# Side-chain changes in a minibinder for a Sphingobacterium DUF3887 protein

The target is a DUF3887 domain-containing protein from Sphingobacterium, or possibly one domain of it: MRTIITILVMVLTNALYAQDTPSATNTSHLDIIHNFINDIANSESRSDVILNKHVWLSDSLDNDMYDYLEASIEEIKLNLSTKNIDEIQYISFQQLPRKETRDIDPEGKPTENMYFLKYKGRQMLAIYIEDNRIASFTLVSKGNRVAHFVTY

The starting binder has 74 residues: PRDRVFILLLVKDPDSDDPAIIVRVTQVNGEVTTEVKGEATVTVHLDEDGDIDEVVVVDANGNEYTFPRRQMFF

The predicted pose of the binder on its target:
Amino acid sequence: MRTIITILVMVLTNALYAQDTPSATNTSHLDIIHNFINDIANSESRSDVILNKHVWLSDSLDNDMYDYLEASIEEIKLNLSTKNIDEIQYISFQQLPRKETRDIDPEGKPTENMYFLKYKGRQMLAIYIEDNRIASFTLVSKGNRVAHFVTY
Amino acid sequence: PRDRVFILLLVKDPDSDDPAIIVRVTQVNGEVTTEVKGEATVTVHLDEDGDIDEVVVVDANGNEYTFPRRQMFF
């Protein structure tokens, strides 16, 4: 009995170490999103710095879109200032109920890169990841109550 | 209960060369204000409690974009 328990503990420990293999998963989508949210929640971080650090911005981004994105970060900062960020739920597209996903058009984007942040059951942010960066935090209607992610 | 609501909406048809329309909706103590950059008509629908339930934007070409509550920040 004791010998079997010792072997089982050693097997579990080895499984944990095997899950930490470095090169295949050095960056995960959840780490990218957590870093983004933690910077936004930091009252001393500037929204333009956060935007340029975390978000994929094309070379052709116009000033109105940049102003919109910066203002959006400011709104998220205000919304987070009243929340316990440890209570934010990070939900993948595959984990969402079908009634919440049936009106989202991926438009060829991989749905495994889509995440939905909820606080006490209410959605507060939708995020699309590409190339280890926030490619979109803007989920908008394209008409007929169908939404899509807009990239910049 | 929320005393203030600030919503920023981006309206962009990816198949169009038209510039993006940016809509800011603000609700303070039940009073709704909208600001629009671009050519559009904005309608804000409230629920029975006076909370923003959806926002409808109609562009200059007559295209309609509906933002239900679950697609907006709180």
């Amino acid at each position: 009995m004791r010998t079997i328990i010792t072997i089982l503990v050693m097997v579990l420990t080895n499984a944990l170490y095997a899950q930490d293999t470095p090169s295949a998963t050095n960056t995960s989508h959840l780490d990218i999103i957590h870093n983004f949210i933690n910077d936004i929640a930091n009252s001393e971080s500037r929204s333009d710095v956060i935007l340029n650090k975390h978000v994929w911005l094309s070379d052709s981004l116009d000033n109105d879109m940049y102003d919109y994105l910066e203002a959006s970060i400011e709104e998220i900062k205000l919304n987070l200032s009243t929340k316990n960020i440890d209570e934010i739920q990070y939900i993948s597209f595959q984990q969402l109920p079908r009634k919440e996903t049936r009106d989202i058009d991926p438009e060829g984007k991989p749905t495994e890169n889509m995440y939905f942040l909820k606080y006490k059951g209410r959605q507060m942010l939708a995020i699309y990841i590409e190339d280890n960066r926030i490619a979109s935090f803007t989920l908008v209607s394209k008409g007929n109550r169908v939404a899509h992610f807009v990239t910049y | 209960p929320r005393d203030r609501v600030f919503i920023l909406l981006l309206v962009k048809d990816p198949d169009s060369d038209d510039p993006a329309i940016i809509v800011r909706v603000t609700q303070v103590n039940g009073e709704v204000t909208t600001e629009v950059k671009g050519e559009a008509t904005v309608t804000v629908h409230l629920d029975e409690d006076g909370d923003i339930d959806e926002v409808v934007v109609v562009d200059a070409n007559g295209n309609e974009y509906t933002f239900p509550r679950r697609q907006m920040f709180f």

The site on the target combines a helical face, including Tyr68, Ala71 and Glu75, with strands carrying Arg122 to Leu125 and Leu139 to Lys142. Every structure and binding effect here is computed, not measured.

Each candidate is built on and compared with the template, the best design so far. Changed residues always belong to the binder, and their contact partners to the target.

## Gln71 to Asp, Phe73 to Asp, Phe74 to Leu

Problem: In the binder's tail, Gln71 touches target Ala147, Phe73 lies against Met124 and Leu125, and Phe74 meets Arg122. How do two aspartates and a leucine fare?

Solution: Predicted binding is weaker. No reliable pose emerges, but charge beside the target's nonpolar side chains may be costly.

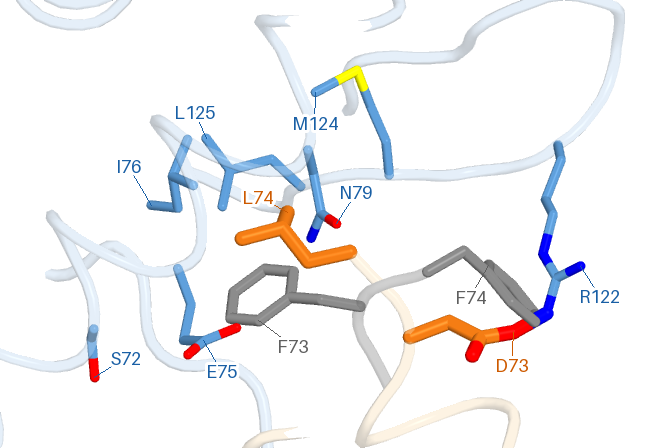
Phe73 to Asp and Phe74 to Leu (old gray, new orange) near target Arg122, Met124 and Leu125 (blue). The close-ups each come from a single predicted structure, whose polar contacts are dashed; the text goes by what most predictions agree on, which may be fewer bonds.

## Leu9 to His, Lys12 to Asp, Phe74 to Tyr

Problem: Leu9 in strand 1 grazes target Tyr68, loop residue Lys12 grazes His148, and Phe74 rests on Arg122. What follows from changing all three?

Solution: The candidate scores below the template. Its placement is uncertain, and added polarity cannot be separated from charge reversal as the cause.

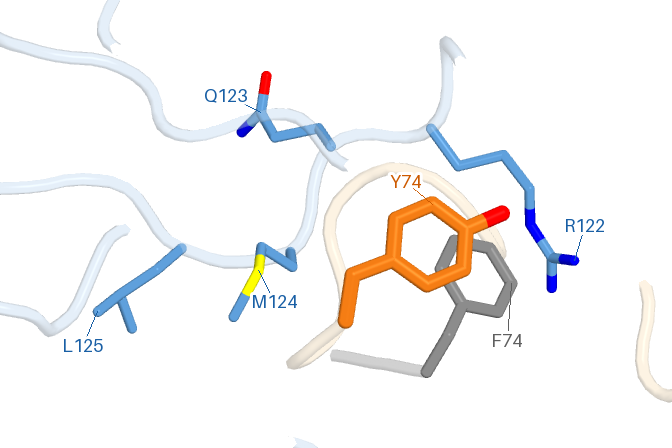
Phe74 to Tyr, overlaid on the template's pose, near target Arg122 and Met124.

## Pro14 to Ile, Ala20 to Tyr, Lys37 to Gly

Problem: In the loops, Pro14 touches target His148 and Ala20 has no steady partner. Lys37 in strand 3 forms a salt bridge with Asp64. Does trading that charge for loop bulk matter?

Solution: Predicted binding is essentially unchanged. Ile14 reaches target Lys142 and Tyr20 reaches Met65, perhaps offsetting the lost bridge.

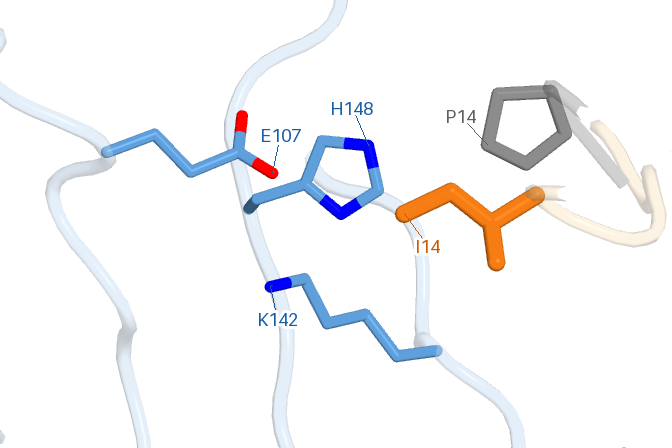
Pro14 to Ile near target Lys142 and His148, with the old binder overlaid on the new pose.

## Phe6 to Thr, Tyr65 to His, Thr66 to Asn

Problem: Phe6 in strand 1 contacts target Glu75. In strand 6, Tyr65 meets Lys142, while Thr66 touches Arg145 and hydrogen-bonds through its backbone to Ser141. How do polar replacements compare?

Solution: They score about level with the template. No dependable contacts are available to explain why.

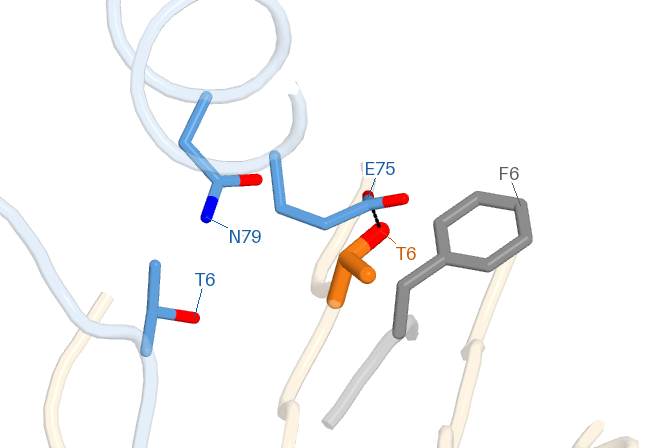
Phe6 to Thr near target Glu75 and Asn79.

## Arg70 to Leu

Problem: Tail residue Arg70 pairs with target Asp103 and makes a backbone hydrogen bond to Gln123. What does leucine do here?

Solution: It is predicted to weaken binding. The pose is unresolved, but leucine cannot form a salt bridge, a plausible cost in this template.

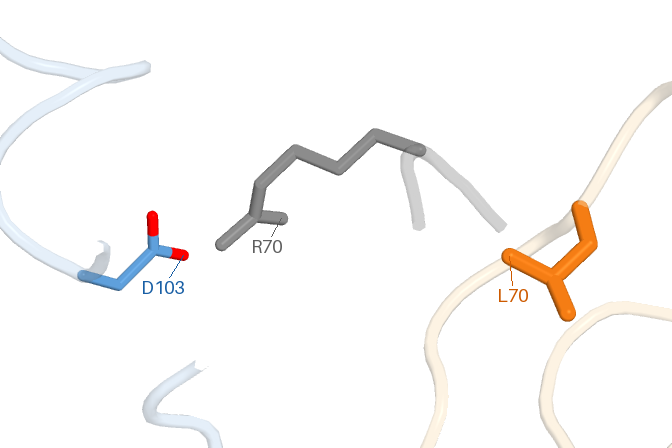
Arg70 to Leu, overlaid on the template's pose, beside target Asp103.

## Phe6 to Met, Leu8 to Phe, Glu64 to Pro

Problem: In strand 1, Phe6 meets target Glu75 and Leu8 sits against Tyr68 and Ala71. Glu64 in strand 6 skims Gly143. How do these nonpolar replacements fare?

Solution: Predicted binding stays about the same. Met6 touches target Glu75 and Leu78, Phe8 trades Tyr68 for Glu75, and Pro64 still skims Gly143. Packing seems redistributed without net gain.

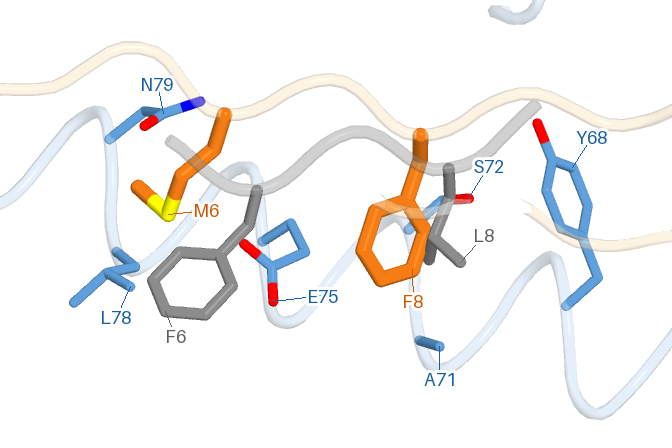
Leu8 to Phe and Phe6 to Met near target Ala71, Glu75 and Leu78.

## Leu8 to Tyr, Pro14 to Ala, Ile22 to Glu

Problem: Leu8 and strand 2 residue Ile22 both contact target Tyr68, while Pro14 meets His148. What happens when all three change?

Solution: The modelled interface deteriorates, leaving no trustworthy pose. A carboxylate may be a poor substitute for isoleucine against an aromatic ring.

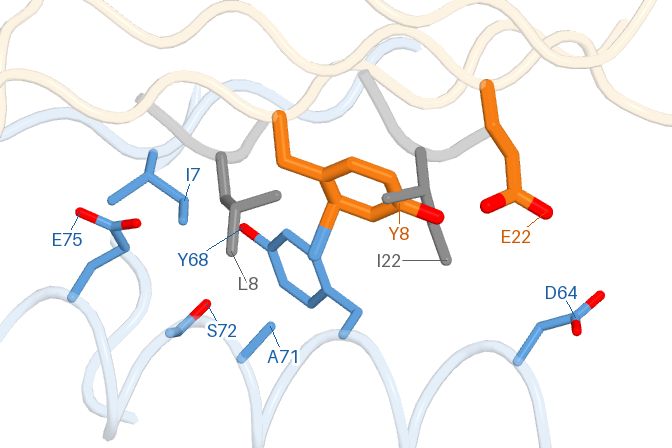
Leu8 to Tyr and Ile22 to Glu near target Asp64, Tyr68 and Ala71.

## Leu8 to Val, Gln71 to Thr, Phe73 to Asp

Problem: Leu8 touches target Tyr68 and Ala71, Gln71 touches Ala147, and Phe73 covers Met124 and Leu125. How do smaller side chains compare?

Solution: Predicted binding is reduced, and the placement is unclear. Both candidates carrying Asp73 fall behind, which suggests a preference for the ring, though neither isolates it.

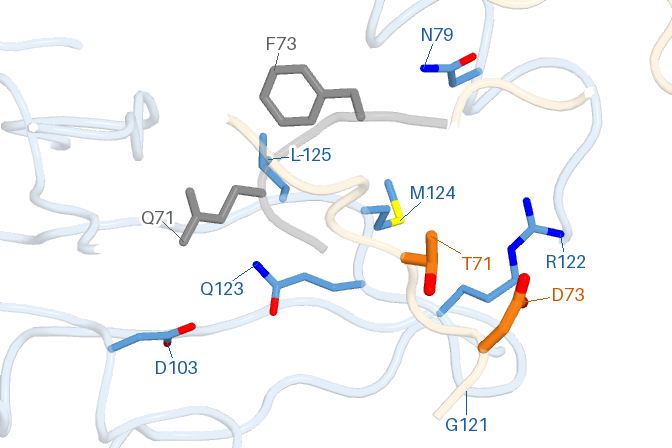
Phe73 to Asp and Gln71 to Thr, overlaid on the template's pose, near target Gln123, Met124 and Leu125.

## Phe6 to Leu, Phe67 to Tyr, Phe74 to Trp

Problem: Phe6 meets target Glu75, Phe67 in strand 6 lies on Val140 and Ser141, and Phe74 meets Arg122. What does replacing these phenylalanines do?

Solution: Predicted binding is weaker. The larger aromatics might crowd the site, but no firm pose supports that guess.

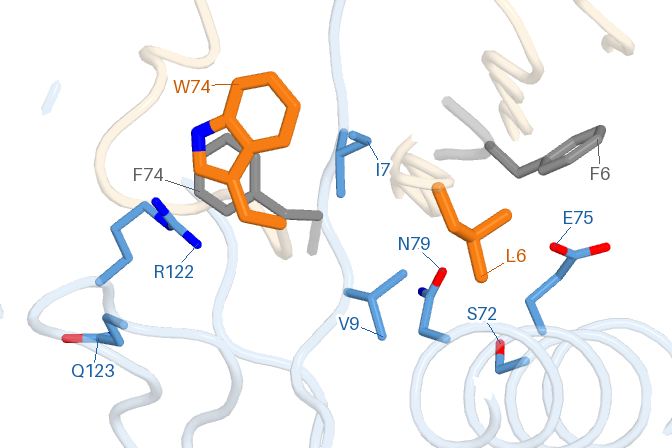
Phe6 to Leu and Phe74 to Trp near target Glu75 and Arg122.

## Arg24 to Tyr, Lys37 to Tyr, Thr66 to Phe

Problem: Arg24 in strand 2 and Lys37 form salt bridges with target Glu75 and Asp64, respectively. Thr66 contacts Ser141 and Arg145. How do three aromatics fare?

Solution: The modelled interface improves greatly, and this candidate replaces the starting design as template. In a shifted pose, Phe66 bonds backbone to backbone with target Ser141 and lies across Lys142, Gly143 and Arg145. Both tyrosines make only glancing contact, and binder Arg70 loses its salt bridge. The ring at 66 may suit the long hydrocarbon stems of lysine and arginine, although its contribution is not isolated.

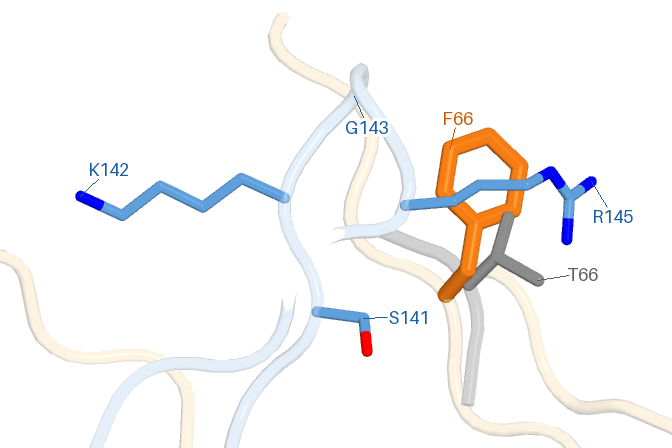
Thr66 to Phe near target Ser141, Lys142, Gly143 and Arg145.

## Gln71 to His

Problem: Gln71 now hydrogen-bonds to target Ser141 and the backbone of Leu139. What happens with histidine?

Solution: Predicted binding is much weaker. The pose moves, and His71 rests against target Leu139 and Ala147 without those bonds. Glutamine's flexible amide probably reaches partners that a rigid ring cannot.

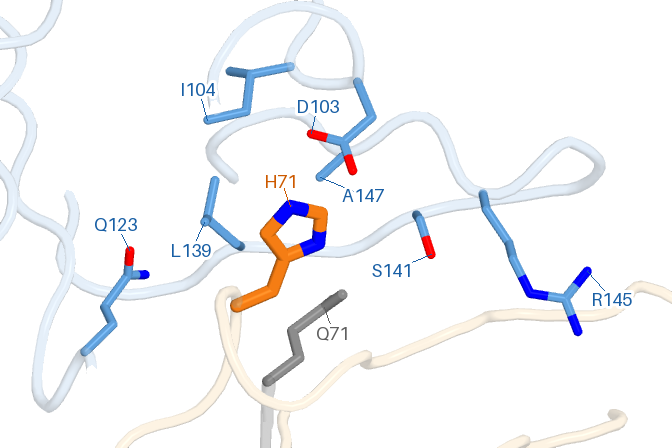
Gln71 to His near target Leu139, Ser141 and Ala147.

## Phe74 to Ile

Problem: Phe74 now nestles against target Ile76, Asn79 and Leu125, with a backbone hydrogen bond to Asn79. How does isoleucine compare?

Solution: It scores below the template. The binder shifts and Ile74 only brushes target Asn79, suggesting that the shorter, branched side chain fits this patch less well.

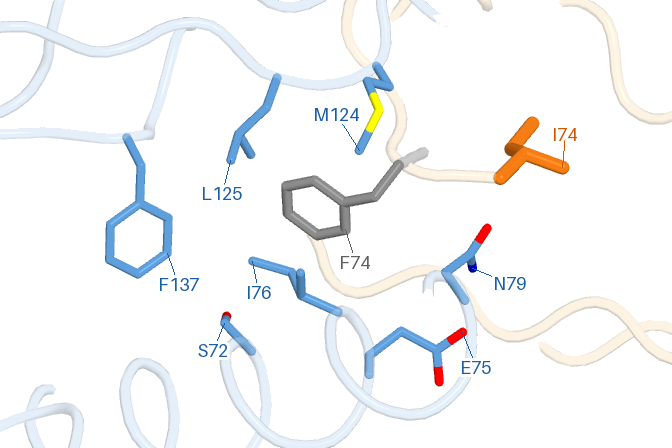
Phe74 to Ile near target Ile76, Asn79 and Leu125.

## Tyr24 to Phe, Tyr37 to Ile, Phe66 to Arg

Problem: Both tyrosines skim the target's helical face, while Phe66 covers Lys142, Gly143 and Arg145. What follows from replacing them?

Solution: Predicted binding is sharply reduced, with no reliable pose. Repulsion between Arg66 and target Lys142 and Arg145 is one possible cause.

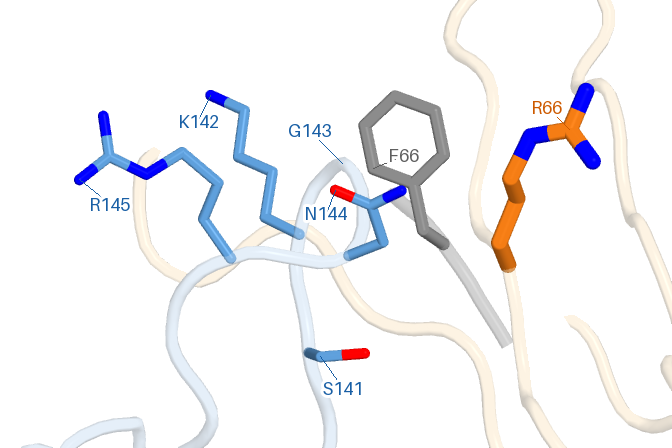
Phe66 to Arg near target Lys142 and Arg145.

## Tyr37 to Lys, Phe66 to Tyr, Phe74 to Gln

Problem: Tyr37 grazes target Asp64, Phe66 lies by Lys142 and Arg145, and Phe74 contacts Ile76, Asn79 and Leu125. How does added polarity fare?

Solution: Predicted binding is stronger, making this the template. The pose shifts, with Tyr66 keeping the ring's contacts and adding packing against target Ser141. The Gln74 backbone bonds to Lys83, while Lys37 only grazes Asp64. A reseated tail or the extra packing may help.

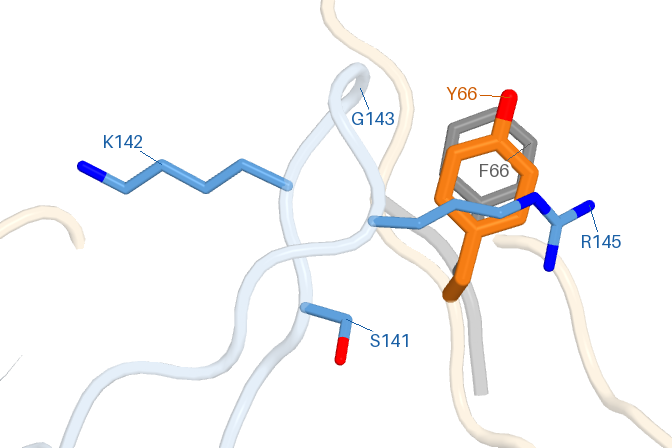
Phe66 to Tyr near target Ser141, Lys142 and Arg145.

## Leu8 to Pro

Problem: Leu8 contacts target Tyr68, Ala71, Ser72 and Glu75. What does proline do in this strand?

Solution: It is predicted to strengthen binding and joins the template. Pro8 retains target Tyr68 and Ser72, binder Phe6 reaches Ala71, and binder Tyr24 and Gln71 gain hydrogen bonds to the backbones of Tyr68 and Leu139. Proline often disrupts strands, but here its compact ring may let neighbours settle closer.

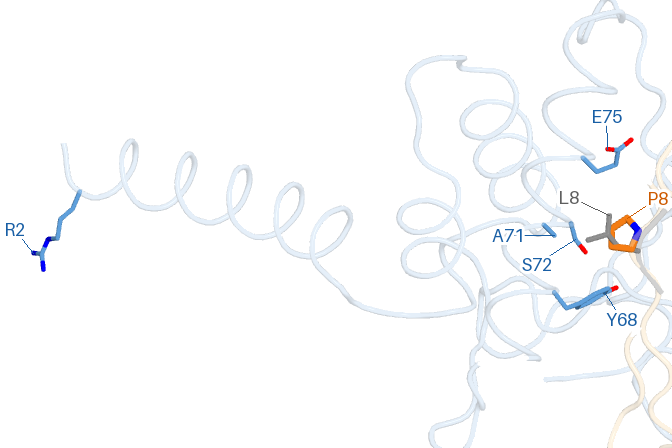
Leu8 to Pro near target Tyr68, Ala71 and Ser72.

## Asp13 to Leu, Ile22 to Lys, Tyr66 to Ile

Problem: Loop residue Asp13 pairs with target Lys142, Ile22 touches Asp64 and Tyr68, and Tyr66 bonds to Ser141 while covering Lys142, Gly143 and Arg145. How does this combination compare?

Solution: The modelled interface deteriorates markedly. In an altered pose, Leu13 has no steady partner, Lys22 meets target Met65 and Tyr68, and Ile66 keeps only Arg145. Losing these holds around Lys142 probably contributes.

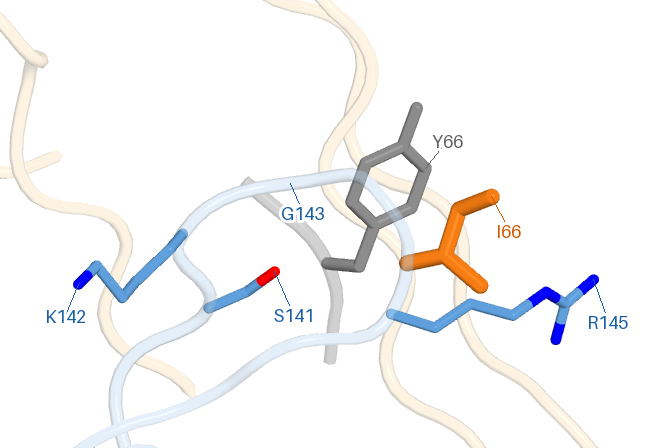
Tyr66 to Ile near target Ser141, Lys142 and Arg145.

## Lys12 to Arg

Problem: Lys12 lies against target Val150 and hydrogen-bonds to the Thr151 backbone. Does the kind of positive side chain matter?

Solution: Predicted binding is about unchanged. Arg12 keeps the packing without the hydrogen bond, so that bond seems dispensable.

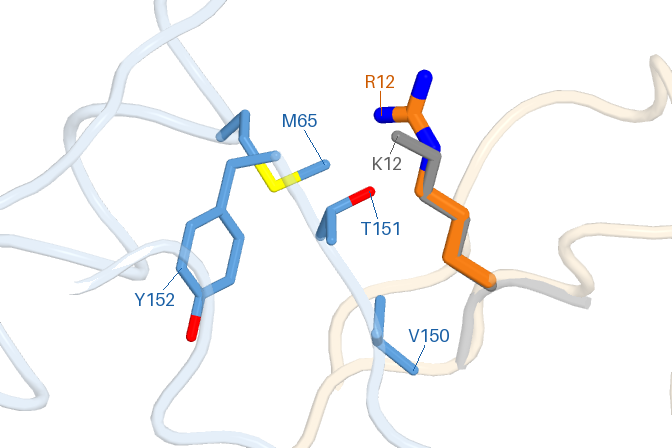
Lys12 to Arg near target Val150 and Thr151.

## Phe6 to Gly, Pro8 to Ile, Leu10 to Met

Problem: Along strand 1, Phe6 touches target Ala71 and Glu75, Pro8 touches Tyr68 and Ser72, and Leu10 sits among Met65, Tyr68, Thr138, Val150 and Tyr152. What does reshaping this row do?

Solution: The candidate scores far below the template. Gly6 offers only a backbone bond to target Glu75, Ile8 meets Tyr68, Ala71 and Glu75, and Met10 loses Thr138 and Tyr152. Lost packing and a more flexible strand may outweigh salt bridges gained elsewhere.

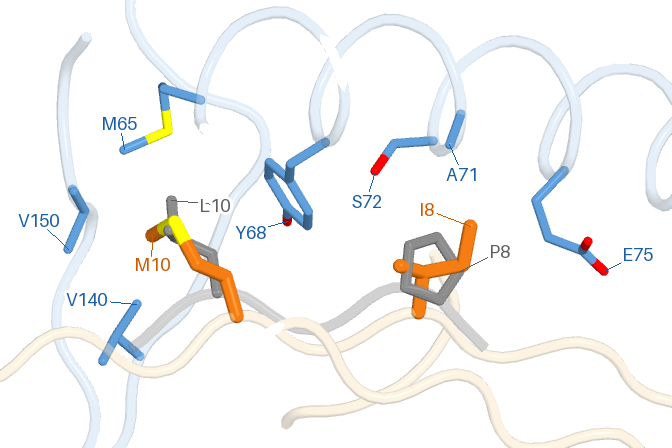
Leu10 to Met and Pro8 to Ile near target Met65, Tyr68 and Val150.

## What the predictions favor

The best design scores far above the start and carries Leu8 to Pro, Arg24 to Tyr, Thr66 to Tyr and Phe74 to Gln: PRDRVFIPLLVKDPDSDDPAIIVYVTQVNGEVTTEVKGEATVTVHLDEDGDIDEVVVVDANGNEYYFPRRQMFQ

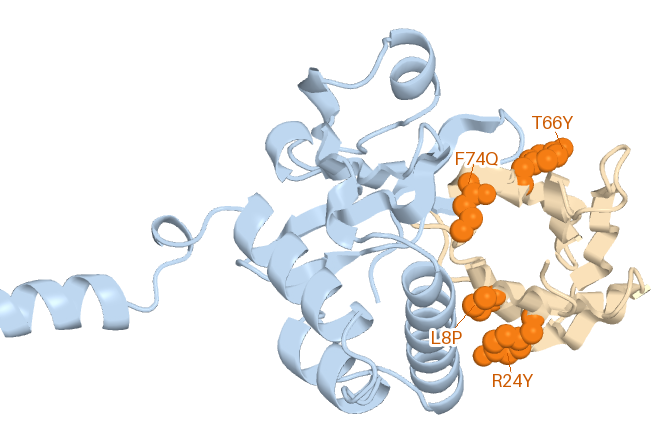
The final complex, with the target pale blue, the binder pale orange and side chains that differ from the start as orange spheres.

In this confidently modelled interface, binder Phe6, Pro8, Leu10 and Ile22 cover the target's helical face, and Tyr24 adds a hydrogen bond. The predictions favor nonpolar packing here, with proline over leucine at position 8.

Along the target's strands, they favor an aromatic ring at binder position 66, backbone-paired with target Ser141, and a hydrogen-bonding glutamine at 71. Acidic binder residues Asp13, Asp15 and Glu54 complement target Lys142 and Arg145. In the tail, Phe73 ends up against target Ile76, Leu125 and Phe137, while Gln74 makes polar contacts.

Single changes argue against histidine at binder position 71, isoleucine at 74 and, in the starting pose, leucine at 70. Combined changes caution, less firmly, against charge at 22 or 73, arginine or isoleucine at 66, and glycine at 6. Overall, the predictions favor close packing and well-placed hydrogen bonds over simply adding salt bridges.